The surface this nanobody covers is a mostly helical face of an Hpt domain-containing protein from Caulobacteraceae. Hydrophobic side chains from neighbouring helices form a patch there, with arginines along one side and the target's N-terminal tail nearby. Nothing here has been tested at the bench: the structures and all effects on binding are a model's predictions.

The target sequence is: MSTDPLAALKRRFLDRCREDHDRLTAGLAGEELDRLVHRLAGIAGSFGFVELGETAARIDMARSEGVMPSRGDLEALSRALEALRDPDRSGAR

The starting nanobody is: QVQLQESGGGLVQPGGSLRLSCAASGTIFGGNILGWYRQAPGKERELVASIAGDEFTGYAESVEGRFTISRDNVKNTLYLQMNSLKPEDTAMYYCRDYSSGSWGQGTQVTVSS

This is the structural model for those sequences.
């Protein structure tokens, strides 16, 4: 039986997303938020999470320009991360 | 368009180590999913390691603990460090960029006493 490296990769990404959601809920801000959104902007779309990646990219761009991210984008980020905790929504099956 | 060139293969004794490289041109790897495949004679090509970004990695069970995939985004290069090599690891090794679907030409790894 071969372990599917792509499935393992996706599982590790989803585990990090759960951690990201917890940290965001606990008030993650500043440079730690910047690193989180930069990472998501770079790779979420590669796993098929296009909305998550695009939302993260908008926040990443705003932060890099010294602009406050929109409240709507921050809420969308939190909702998208929360949704990935559900195996049916993450495609973990 | 991404063009990929593997190197670093060779003949090595069991227990030895090799480090494969895959140089890319065109698009910077960035957030792409990249992988190392291998194909032994008479077998189908199999994915042995994959990476997304700098830190999300996955391995086939047969190589976990022995192989390490990594990337250098400054040099735009993908690596596979192969330790504790076994005769079963003998194969042509290919890198792949999943975003473009591109393959390299392959580099031969032969593990033989």
């Amino acid at each position: 039986m071969s372990t599917d490296p792509l499935a393992a990769l996706k599982r590790r990404f989803l585990d990090r997303c759960r951690e990201d959601h917890d940290r965001l809920t606990a008030g993650l801000a500043g440079e730690e938020l910047d690193r989180l959104v930069h990472r998501l902007a770079g790779i979420a779309g590669s796993f098929g999470f296009v909305e998550l990646g695009e939302t993260a990219a908008r926040i990443d761009m705003a932060r890099s320009e010294g602009v406050m991210p929109s409240r709507g984008d921050l809420e969308a980020l939190s909702r998208a991360l929360e949704a990935l905790r559900d195996p049916d929504r993450s495609g973990a099956r | 368009q991404v063009q990929l060139q593997e190197s670093g293969g060779g003949l090595v004794q069991p227990g030895g180590s090799l480090r494969l490289s895959c140089a890319a041109s065109g698009t910077i790897f960035g957030g792409n999913i990249l992988g190392w495949y291998r194909q032994a004679p008479g077998k189908e090509r199999e994915l042995v390691a994959s990476i997304a970004g700098d830190e999300f990695t996955g391995y086939a069970e047969s190589v976990e603990g022995r192989f390490t995939i990594s990337r250098d985004n400054v040099k735009n290069t993908l690596y596979l460090q192969m330790n504790s090599l076994k005769p079963e690891d003998t194969a042509m090794y290919y890198c792949r960029d999943y975003s473009s679907g591109s393959w390299g030409q392959g580099t031969q790894v032969t593990v033989s006493s």

Residues are numbered sequentially along each chain, not by an antibody scheme. At the start, the binder's I33, A52 and F56 cover a patch that includes target L9, F13, I43 and F47, while its E55 pairs with target R16 and R39. Each candidate is made from, and compared with, the best design so far, called the template.

The A52I variant's predicted grip on the target is tighter than before. In the binder's CDR2, alanine 52 touches target L9 and F47, and isoleucine keeps those contacts while also reaching I43. The larger, branched side chain probably fills the space between these hydrophobic residues more completely. A52I enters the template.

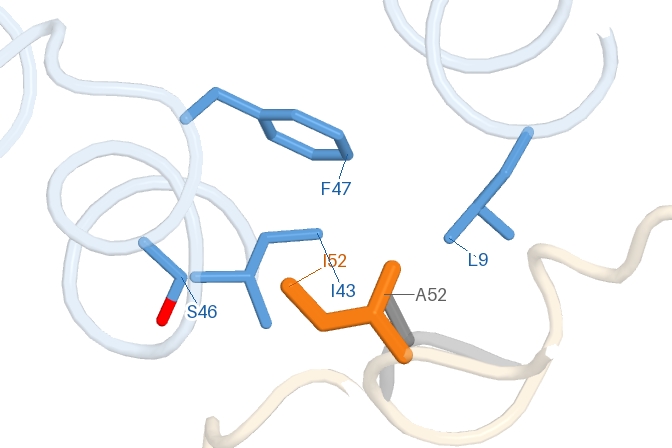
A52I beside target L9, I43, S46 and F47, with the old side chain gray, the new one orange and the target's residues blue. Each close-up shows one of several predicted models, with close polar atoms joined by dashes; the text counts only contacts that most of the models share.

After I33R+F56V+Y59R, the predicted affinity for the target is far lower. The candidate has no reliable pose, so we can reason only from the old contacts. Binder I33, in CDR1, rests against target S46, and in CDR2, F56 lies among target R12, F13, R16, R39 and I43 while Y59 grazes T3 and P5. Losing the ring could leave a cavity, and new arginines may suit this arginine-rich face poorly, but these effects cannot be separated.

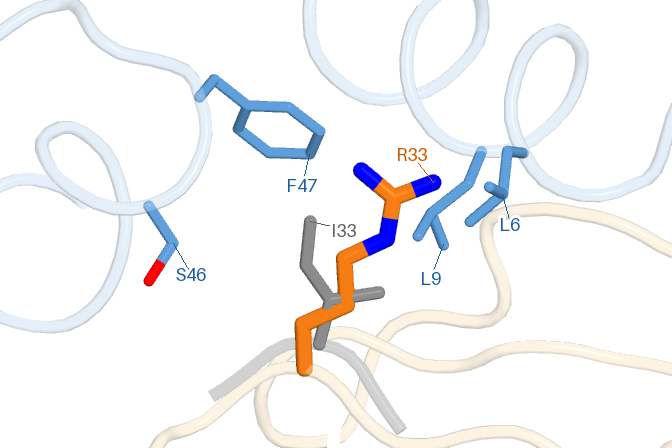
I33R, laid onto the template's pose, near target L6, L9, S46 and F47.

The G31P variant is predicted to be much less able to bind the target. Glycine 31, in the binder's CDR1, makes a backbone hydrogen bond to target S46, and with proline the complex cannot be placed with confidence. Proline has no amide hydrogen and cannot adopt many conformations open to glycine, so it may disrupt the loop shape that presents this bond.

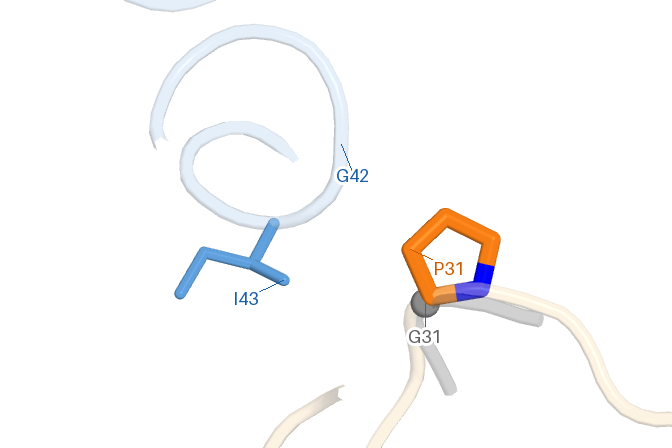
G31P, laid onto the template's pose, near target G42 and I43.

Going by the prediction, I'd call I51L a heavy loser for binding the target. Binder I51 only brushes target L9, yet the leucine version has no dependable pose. The contacts do not explain this. Possibly the branching of isoleucine helps support CDR2 from within the nanobody.

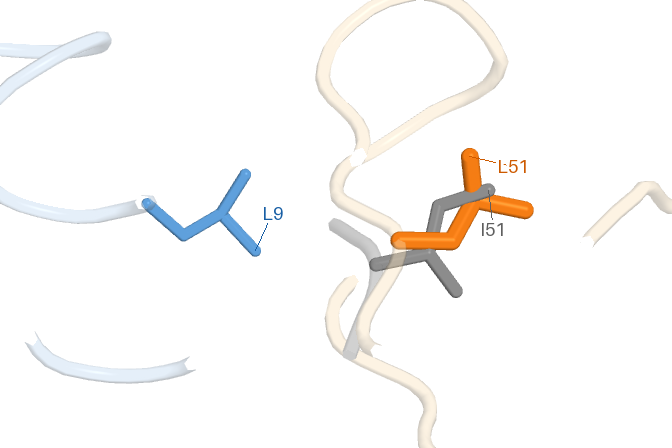
I51L shown with target L9.

In terms of predicted binding, E55Y makes the binder far inferior to the template. The glutamate in CDR2 forms salt bridges with target R16 and R39, whereas the tyrosine variant finds no convincing placement. An aromatic ring can stack against arginine, but it supplies no negative charge, which is probably what this site needs.

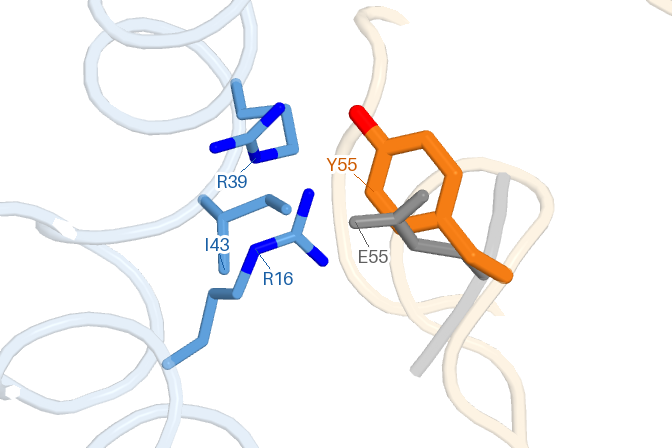
E55Y beside target R16, R39 and I43.

The F56D variant, modelled with the target, is seemingly a much weaker binder, and its pose is uncertain. An acid might look attractive near target R12, R16 and R39. However, the binder's phenylalanine also covers F13 and I43, and arginine side chains have long nonpolar stems of their own. Aspartate likely gives up that packing and puts a charge where it is costly to bury.

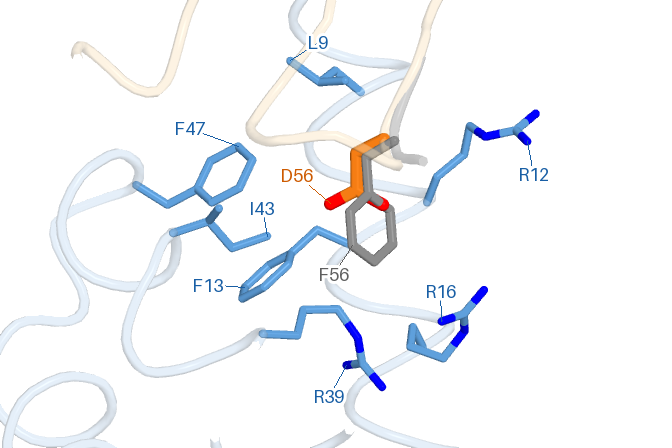
F56D, laid onto the template's pose, among target L9, R12, F13, R16, R39, I43 and F47.

The S50V variant's computed grip is looser than before. Serine 50, in CDR2, hydrogen-bonds to the backbone of target P5, while valine, lacking a hydroxyl, leans against L6 instead. The rest of the interface shifts too. Binder N32 gains hydrogen bonds to target G42 and S46, and F56 reaches F47, but the G31 bond to S46, the L47 contact with L6 and the E55 salt bridge to R16 all disappear. The new contacts apparently do not repay the lost ones.

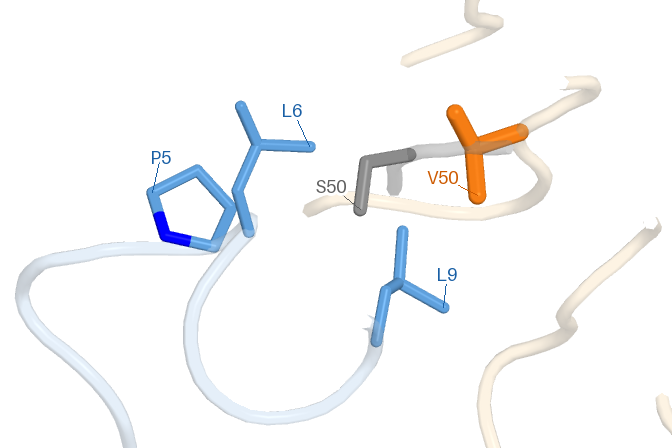
S50V beside target P5, L6 and L9.

After S50H+I52A+F56W, the modelled affinity is far lower, and no trustworthy pose emerges. These CDR2 replacements remove the serine that bonds to target P5, shorten the side chain against L9, I43 and F47, and enlarge the ring beside F13. Crowding at 50 or 56 and a gap at 52 are all plausible, so this candidate does not show that tryptophan alone is unsuitable.

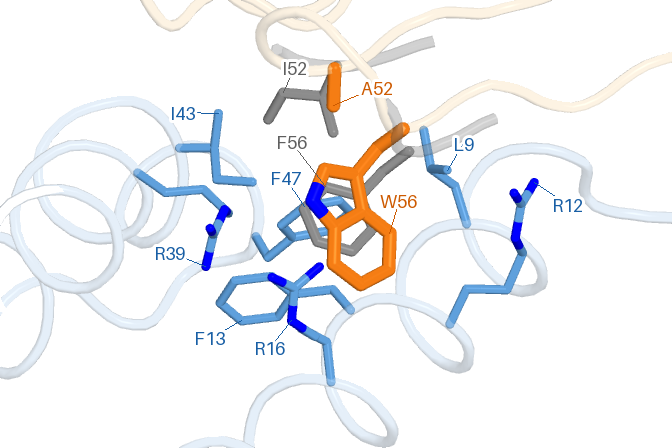
F56W and I52A with target L9, R12, F13, R16, R39, I43 and F47.

The I33L+F56V+Y59M variant is expected to be far less able to bind, and it too lacks a credible pose. The replacements at binder 33, beside target S46, and at 59, near T3 and P5, are uncharged this time, so added arginines are not needed for a large drop. Suspicion falls on F56V, since valine can hardly span the ring's site from F13 to R39, although it is not tested alone.

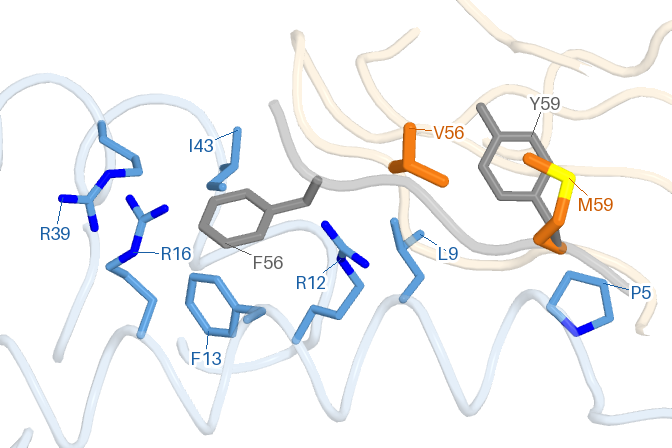
F56V and Y59M, laid onto the template's pose, near target P5, L9, R12, F13, R16, R39 and I43.

On the modelling, I'd call S50I+G58N+Y98F a loser for binding by a wide margin. In the template, binder S50 bonds to target P5, G58 in CDR2 skims P5, A8 and L9, and Y98 in CDR3 rests on L6. The candidate's position is unresolved. Isoleucine lacks the serine hydroxyl, as valine does, but the added bulk at 58 or the loss of the tyrosine hydroxyl could also contribute.

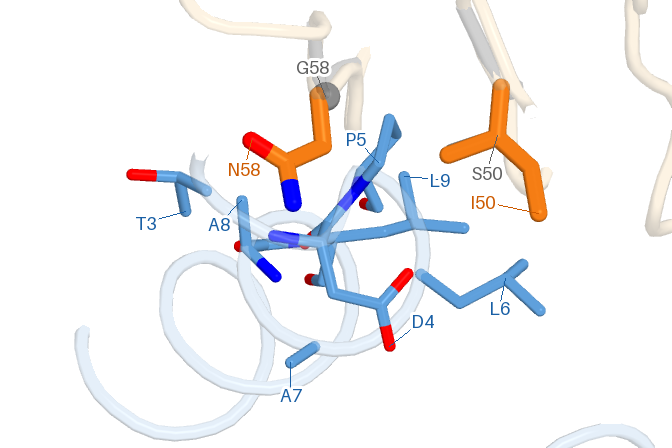
G58N and S50I, laid onto the template's pose, along target T3 through L9.

In terms of binding the target, G58S is predicted to make the binder superior to the template. The serine itself makes only light contact, with target A8, L9 and R12, and the larger changes occur elsewhere. Binder I33 now meets target P5, and framework Y37 lies against T3 and hydrogen-bonds to its backbone. Meanwhile L47 and Y98 leave target L6, and S50 loses its bond to P5, which is evidently dispensable in this arrangement. The gain may come from reseating the target's N-terminal segment. G58S is carried forward.

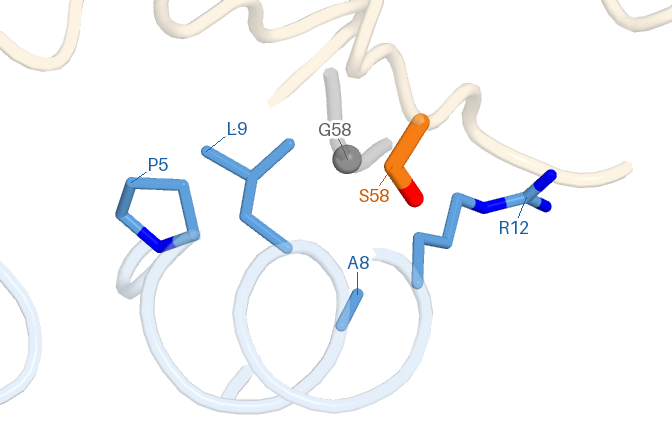
G58S beside target P5, A8, L9 and R12.

The Y98R variant, modelled in complex with the target, appears to be a much weaker binder. In the current template, the CDR3 tyrosine hydrogen-bonds to target D4 and lies against D4 and P5. Arginine gives up these contacts and touches L6 instead. It forms no salt bridge with D4 here, so the binder seems to lose a well-seated ring without finding a partner for the new charge.

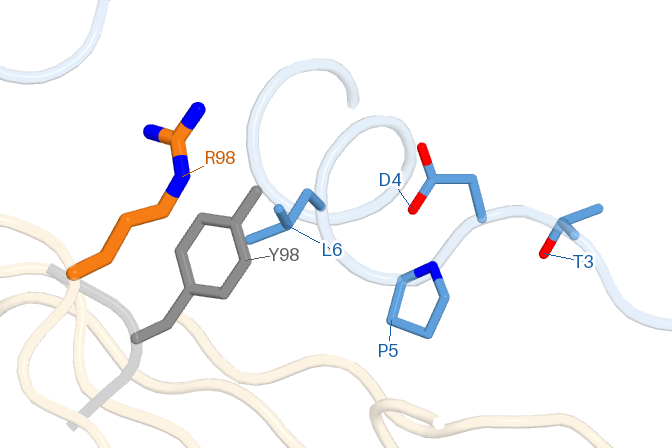
Y98R beside target T3, D4, P5 and L6.

The I33L+I52V+G53T variant's predicted grip is far looser than before, with no well-defined pose. Binder I33 now sits against target P5 and L9, I52 against L9, I43 and F47, and G53 in CDR2 just reaches I43. Reshaping one isoleucine and shortening the other may spoil the fit around L9, while threonine could strain a loop that relies on glycine. Any of these might be responsible.

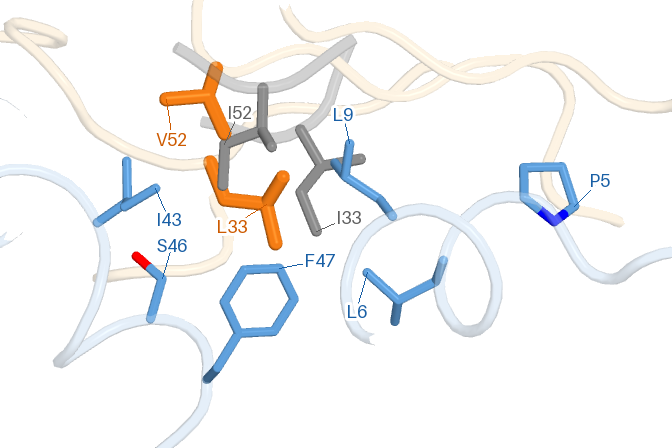
I33L and I52V with target P5, L6, L9, I43, S46 and F47.

After G30R+S58V+Y98R, the predicted affinity is higher. Valine 58 settles against target A8 and L9, nonpolar residues that serine only brushes. Arginine 98 still touches L6, but now also forms a salt bridge with target D4 in place of tyrosine's hydrogen bond. Arginine 30, in CDR1, lightly contacts target H38, G42 and I43, where glycine grazes only I43. Elsewhere, binder L47 gains target M1 and I33 leaves P5. Since Y98R alone is predicted to be damaging, its effect seems to depend on its companions, perhaps because they let it reach D4. No single replacement can take the credit, and all three enter the template.

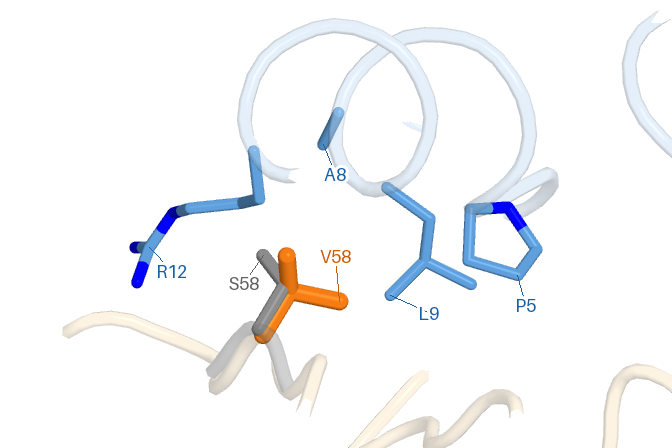
S58V beside target P5, A8, L9 and R12.

The R30F+V58G+S99P variant is thought, from the model, to be less able to bind. Phenylalanine 30 makes firmer contact with target I43 than arginine does, but glycine 58 gives up the packing against A8 and L9. Position 99, in CDR3, has no lasting target contact either way. Binder L47 regains target L6, S50 bonds to P5 again and T57 gains a hydrogen bond to R12, while G31 loses its backbone bond with G42 and Y37 lets go of T3. This partly reverses the shift seen with G58S, suggesting a role for position 58 without isolating it.

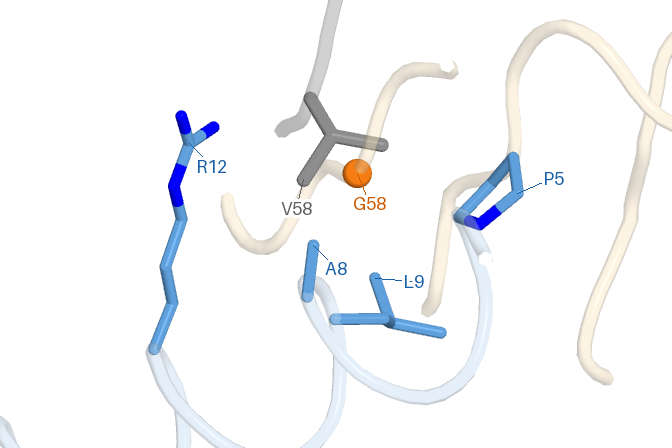
V58G beside target P5, A8, L9 and R12.

I'd call I52A a predicted loser for binding the target. Alanine still touches target L9, I43 and F47, but binder I33 loses contact with L9, and a new hydrogen bond from R30 to target H38 apparently does not compensate. Touching the same residues need not mean filling the space equally well. Isoleucine is thus preferred to alanine in both backgrounds where they are directly compared.

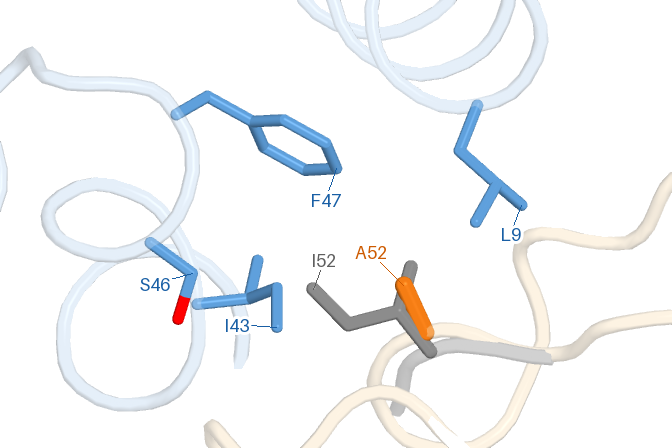
I52A beside target L9, I43, S46 and F47.

In terms of computed binding, F29G leaves the binder about on par with the template. Neither phenylalanine nor glycine at this CDR1 position keeps a steady contact with the target, which probably explains why removing a whole ring matters so little. The template retains F29.

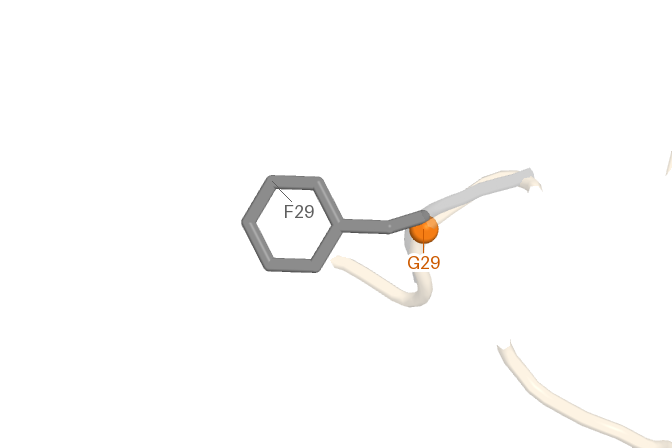
F29G, with no target residue close enough to be drawn.

The best design overall carries G30R+A52I+G58V+Y98R. It is predicted to bind far better than the starting nanobody, and its interface is modelled with confidence.

Its sequence is: QVQLQESGGGLVQPGGSLRLSCAASGTIFRGNILGWYRQAPGKERELVASIIGDEFTVYAESVEGRFTISRDNVKNTLYLQMNSLKPEDTAMYYCRDRSSGSWGQGTQVTVSS

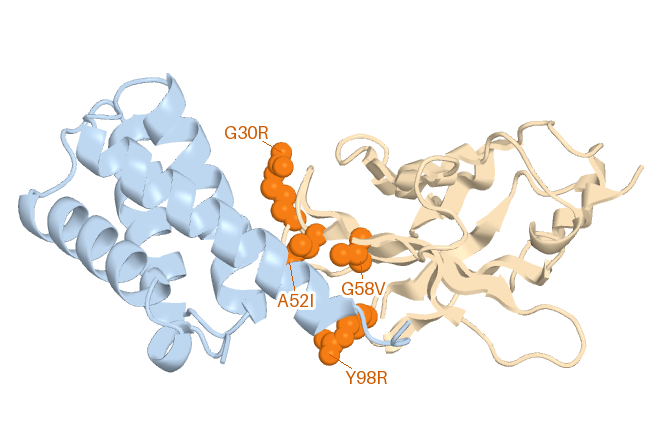
The whole final complex, with the target pale blue, the binder pale orange and the side chains that differ from the start as orange spheres.

For this target, the predictions favor a hydrophobic centre with paired charges at its edges. The centre takes isoleucine at binder 52 against target L9, I43 and F47, and phenylalanine at 56 between F13, I43 and the arginines, with I33 alongside L9. Position 58 does better with a small side chain than with glycine, and the best design uses valine against target A8 and L9.

At the edges, the predictions favor an acid at binder 55 for target R16 and R39, and glycine at 31, whose backbone bonds to G42 and S46. Binder Y37, L47 and a small S50 hold the target's N-terminal stretch. Arginine at 98, paired with target D4, is supported only in company with R30 and V58. The replacements to avoid are proline at 31, valine at 50, leucine at 51, alanine at 52, and those that remove the charge at 55 or the ring at 56.